A tryptophan in a surface loop marks this site on riboflavin biosynthesis intermediates N-glycosidase, offering a broad aromatic face for a binder to lean on. The binder here is a helical minibinder of 90 residues.

Target sequence: MSYDLMVFEPEAAPKNHDAFMGWYFTLTKWNDGPYDDPARTSARLHAWVREMQRTFPDMNSPEAEIHLKDDEGVLGDYTIGRQFIYAGFAWSKAVAAAGEAERLAKLHGVGLFDVSSDREEVWLPVNGTLELAHQKRARFFKRLSRLLRGR

Starting design: MKELNKLLKEVKEKYGKKAEKLLKKVVKFQMNNLKEQGGMSEEEIEEVGVEFLKIVLKETPPEKYNKDKVKYEARLYFKEKYFKFLEENQ

Modelled complex:
Amino acid sequence: MSYDLMVFEPEAAPKNHDAFMGWYFTLTKWNDGPYDDPARTSARLHAWVREMQRTFPDMNSPEAEIHLKDDEGVLGDYTIGRQFIYAGFAWSKAVAAAGEAERLAKLHGVGLFDVSSDREEVWLPVNGTLELAHQKRARFFKRLSRLLRGR
Amino acid sequence: MKELNKLLKEVKEKYGKKAEKLLKKVVKFQMNNLKEQGGMSEEEIEEVGVEFLKIVLKETPPEKYNKDKVKYEARLYFKEKYFKFLEENQ
């Protein structure tokens, strides 16, 4: 499985955890495309994804097909919405990807949702840091139920 | 690999060349992640990829094909299968 995360415009996101998850499930219905044009997203998220791709090149770009035959594990899979970016990385690169994503989220003042975490942790930018804004207690069946409804 | 390639040909026929290229990349990316996690055999990993493509072909008519949705569905499917494997082998 991939290591997944989402960065987002803080002002676009609900502050309550249940409302945030409802917004996330709406976003992941993929009904507001296209999702391959960085010009459609905010300036902050555009800067985030451009710098992120310097370390984890976009697997969906034509250049990745030409240049990255020997190390597919360094690639990132980016889906770019108007106020969020959903990204997936090789699990072997999860620590490096999370670190770079967090660093760039702090730098550009965007929120971070740790999609792969059992706790559904949501982090917001505060004065050049990321602070935990909300989460849930991990419940195995509750998490599976939410994933199935988001289909 | 031979069964996977056969299904990718069916993807091309049903959804087009761009969909075939995308689904090949997506499935191989997820299969490599299972390999890196460890514990699953290459045969078990290939079976997950084959079953995912069969589900796509069965449940998605050409007019409803959405590349971003199918990428997300692959992530959910491979994650679910990996956690099921862990539960069965702990």

Every structure and every effect on binding below is computed, not measured.

That tryptophan is the target's W30. The binder's helix 4 surrounds it with D68, K69 and Y72, and uses K67, K71 and R75 to pair with target aspartates. Helix 2 lies against the target's N-terminus and its loops at M59 and A90 to S92. Each round edits the working design, the best binder so far.

The first edit, K69Y, ranks lower than the start. Lysine and tyrosine both rest on the target's W30, so the ring finds no new partner. Binder Q30 gains a hydrogen bond to the target's M1 backbone, and the contacts leave the decline unexplained.

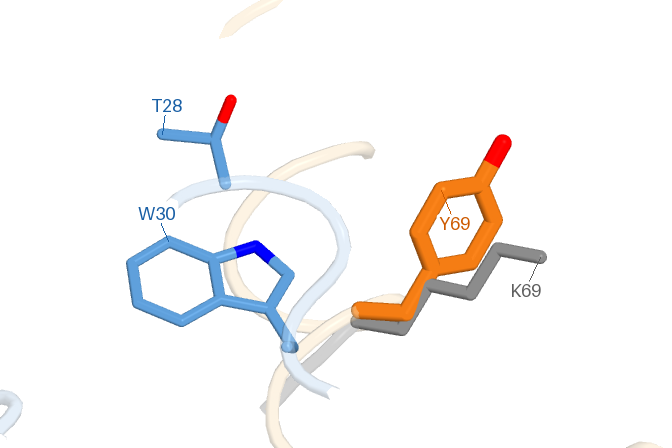
K69Y beside target T28 and W30, with the old side chain gray, the new one orange and target residues blue. The close-ups each come from a single predicted structure, whose polar contacts are dashed; a bond that most other predictions lack is treated as absent in the text.

With L34Y, predicted binding is far weaker. The leucine only grazes the target's M1, whereas the tyrosine presses against it and hydrogen-bonds to its backbone. Meanwhile, binder F29 and Q30 lose their hold on target S2. The larger side chain probably disturbs how the N-terminus sits against helix 2.

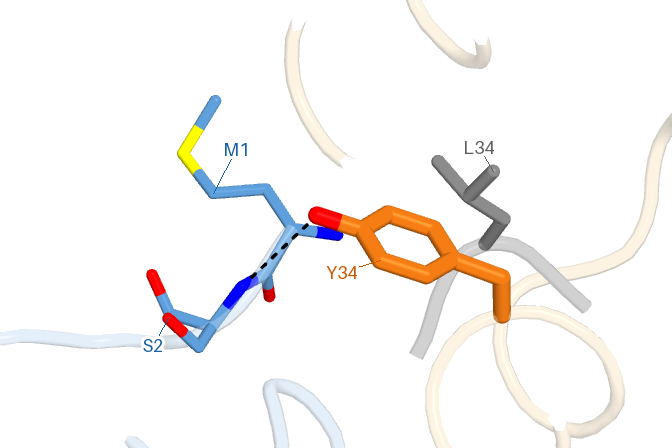
L34Y near target M1 and S2.

K67R and K69R together lower the predicted affinity. Position 67 keeps its salt bridge to target D36, and position 69 stays on target W30. The differences appear on helix 2, where N33 gains contacts but others to the target's S2 and W91 disappear. Preserving charge need not preserve geometry, though neither arginine can be singled out.

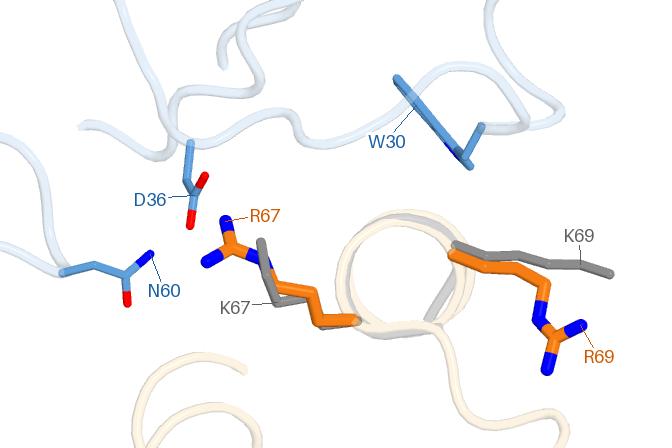
K67R and K69R with target W30, D36 and N60.

The next round combines Q37E with E87D, and the modelled interface deteriorates. Glutamate still lies against the target's W91 but lacks the hydrogen bond glutamine makes there, and binder Y72 loses its bond to target Y24. New contacts with target M1 apparently do not compensate. Position 87 has no lasting contact in either form, making the charge at 37 the likelier cause.

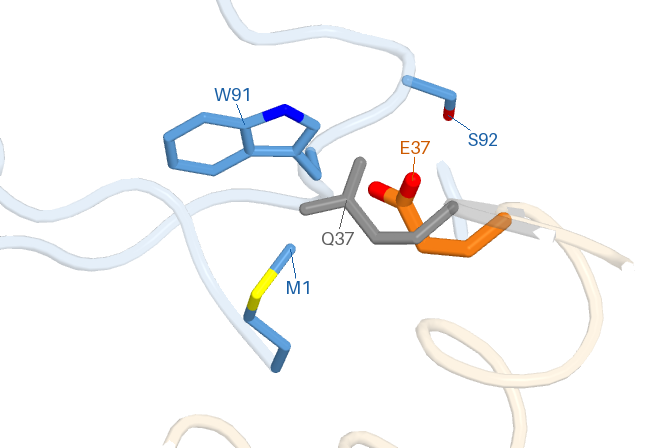
Q37E among target M1, W91 and S92.

E10K with Q37N ranks higher. Position 10, on helix 1, does not engage the target. Asparagine at 37 stays against the target's W91 but trades glutamine's hydrogen bond there for one to the backbone of target M1. The shorter amide may suit this spot, although the charge reversal at 10 could also contribute. Both edits enter the working design.

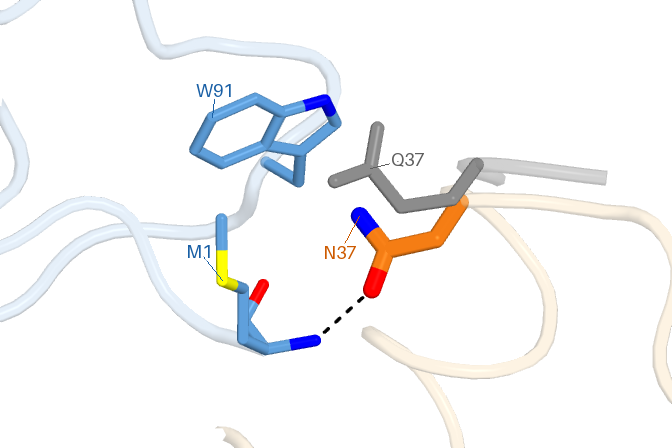
Q37N with target M1 and W91.

Y77F leaves predicted binding essentially unchanged. Neither ring at this helix 4 position makes sustained contact with the target, so the hydroxyl seems to matter little. The working design keeps its tyrosine.

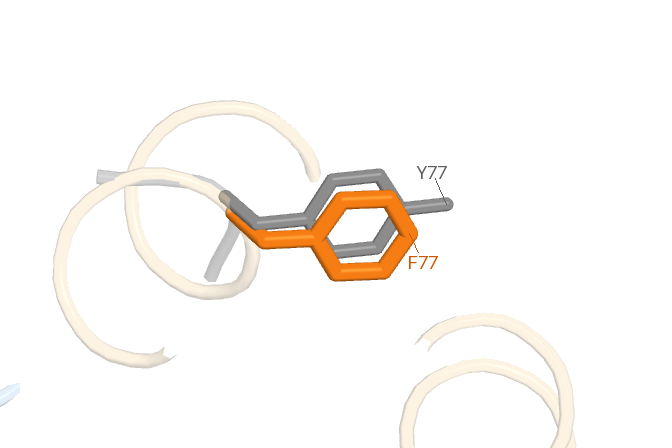
Y77F, with no target residue near enough to draw.

When N33W, N37R and N66I arrive together, the design ranks far lower. The original asparagines hydrogen-bond to the target's backbone at W91, M1 and W30, respectively. The variant cannot be placed reliably on the target, so its contacts are unknown. Crowding at 33 and 37 and the loss of a polar side chain at 66 are all plausible causes.

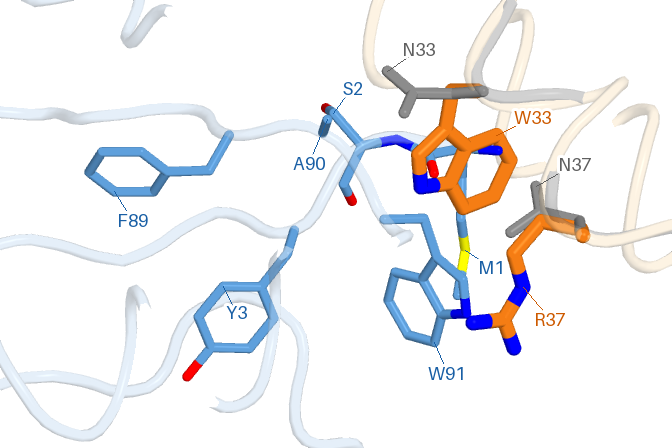
N33W and N37R laid onto the earlier design's pose, beside target M1, S2, Y3, F89, A90 and W91.

Q30L, E36H and D68M make predicted affinity much lower. Leucine at 30 gives up a hydrogen bond to target S2 and leans on target M1 instead. Glutamate at 36 bonds to the target's W91 and S92, while histidine turns away to target D71. Methionine at 68 keeps the aspartate's neighbors and adds target T79. A carboxylate is a good acceptor for backbone amides and a serine hydroxyl, so its loss at 36 may be costly, but the edits are not separated.

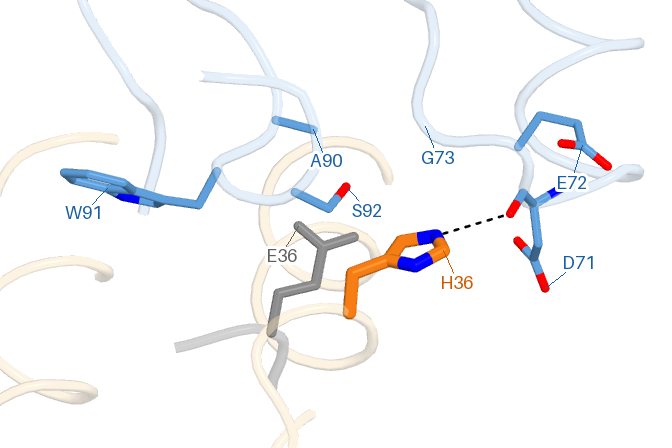
E36H with target D71 to G73 and A90 to S92.

Next come V26S, Y72H and F83Y, and the modelled interface improves. Serine at 26 just brushes the target's M59, where valine has no regular contact. Histidine at 72 drops the hydrogen bond to target Y24 yet remains nestled among target T28, W30 and Y86, and tyrosine at 83 covers target M1 as phenylalanine does. Elsewhere, contacts shift: binder Q30 regains the target's S2 backbone, and binder R75 exchanges a salt bridge with target D4 for a hydrogen bond to target T79. No single edit can claim the gain, and all three are carried forward.

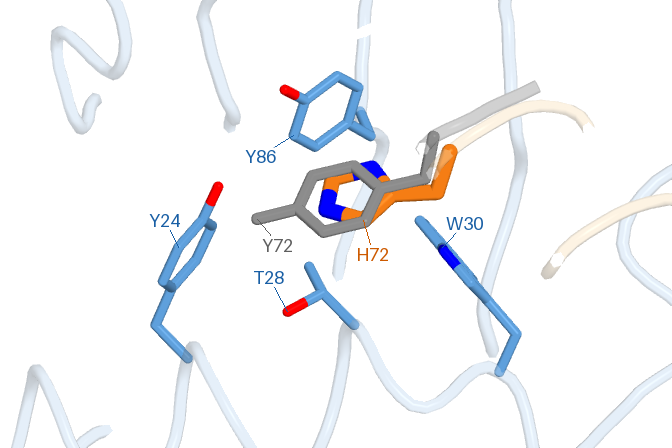
Y72H among target Y24, T28, W30 and Y86.

K71S sharply weakens predicted binding. The lysine forms a salt bridge with the target's D77 and a hydrogen bond with its T79, while serine scarcely reaches D77. The salt bridge from binder K67 to target D36 also goes. As a lone edit, this is good evidence that length and positive charge suit this strand of the target.

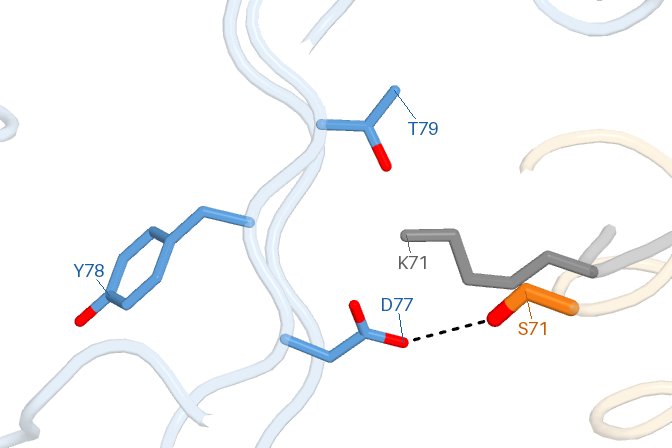
K71S opposite target D77, Y78 and T79.

The pair Q30F and N37Y ranks far below the working design. The rings settle against the target, F30 on M1 and S2 and Y37 on M1 and W91, but the amides' hydrogen bonds to the N-terminal residues vanish. Packing alone seems a poor substitute where polar backbone groups need partners.

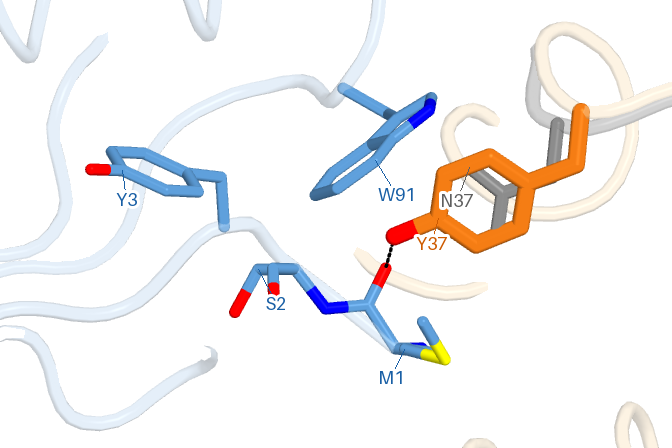
N37Y beside target M1, S2, Y3 and W91.

N37Q and H72Y restore two starting residues, and predicted affinity holds about level. Glutamine keeps the bond to the target's M1 backbone and touches its W91, while tyrosine recovers the bond to target Y24. Hydrogen bonds to target N31 and T79 are lost elsewhere. Either both positions tolerate these alternatives or their effects cancel. The working design retains N37 and H72.

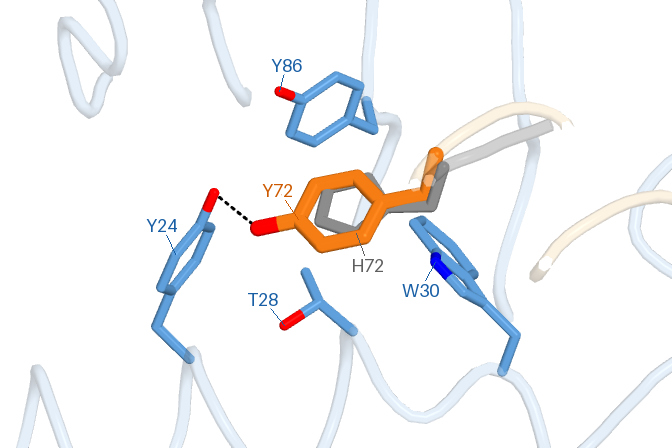
H72Y with target Y24, T28, W30 and Y86.

After K18D, predicted binding is stronger. Neither residue holds a contact with the target, but farther along helix 2, E36 gains a hydrogen bond to the target's W91 backbone and sits against its S92. The effect is presumably indirect, perhaps through overall charge or the set of the helix. D18 joins the working design.

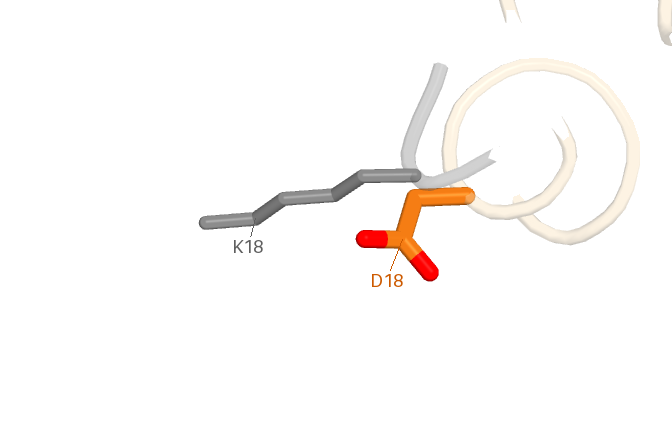
K18D, with no target residue close enough to show.

With H72F and K79Y, the modelled interface deteriorates badly. Phenylalanine keeps histidine's contacts with target T28, W30 and Y86, and tyrosine at 79 lies on target M1 as lysine does. Despite some gains elsewhere, binder N33 and E36 lose hydrogen bonds to the target's backbone at W91 and S92. A bulkier 79 or a wholly nonpolar 72 might shift the binder, but this round cannot tell which.

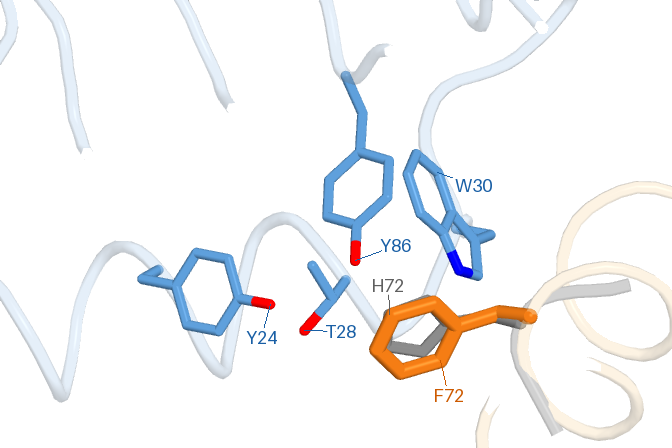
H72F surrounded by target Y24, T28, W30 and Y86.

K25Y ranks much lower. Lysine donates a hydrogen bond to the target's M59 backbone and pairs with its E65. Tyrosine does neither and rests on target L68 instead. A backbone carbonyl near a carboxylate appears to call for a flexible, positively charged side chain, and K25 stays.

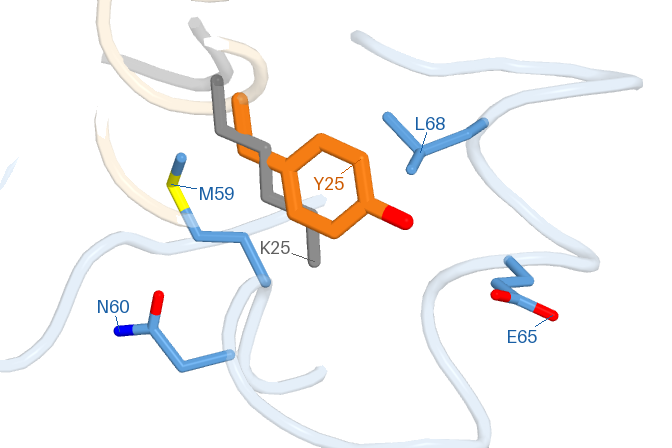
K25Y near target M59, N60, E65 and L68.

The best design overall carries E10K, K18D, V26S, Q37N, Y72H and F83Y. It ranks far higher than the start, and its interface is predicted with confidence.

Final design: MKELNKLLKKVKEKYGKDAEKLLKKSVKFQMNNLKENGGMSEEEIEEVGVEFLKIVLKETPPEKYNKDKVKHEARLYFKEKYYKFLEENQ

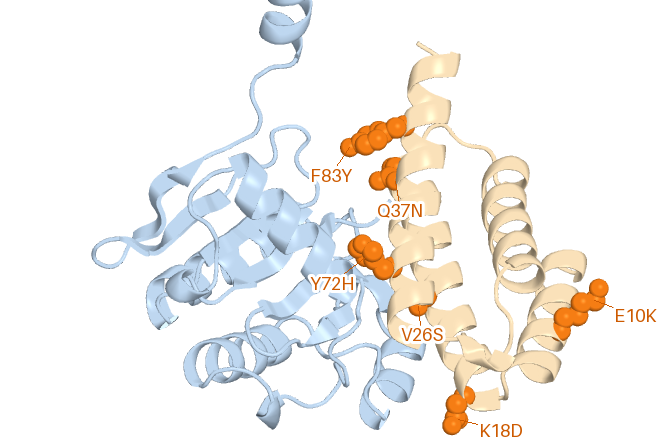
The final complex, with the target pale blue, the binder pale orange and side chains that differ from the start as orange spheres.

For this target, the predictions favor long, positively charged side chains facing its acidic residues. The clearest cases are binder K25, at target M59 and E65, and binder K71, at target D77 and T79. Binder K67 and R75 add salt bridges to target D36 and D77. Rings supply much of the packing: histidine or tyrosine at 72 against target W30, F29 against target M59 and F89, and Y82 and Y83 against target M1, though 29 and 82 are never varied.

Along the target's N-terminus and its W91 loop, the predictions favor modest hydrogen-bonding side chains on the binder: Q30, N33, E36 and a neutral amide at 37. They argue against bulk here, since every variant that puts an aromatic ring at 30, 33, 34, 36 or 37 ranks far lower, although only L34Y is tested alone. Above all, they disfavor trading a well-placed salt bridge or backbone hydrogen bond for extra packing.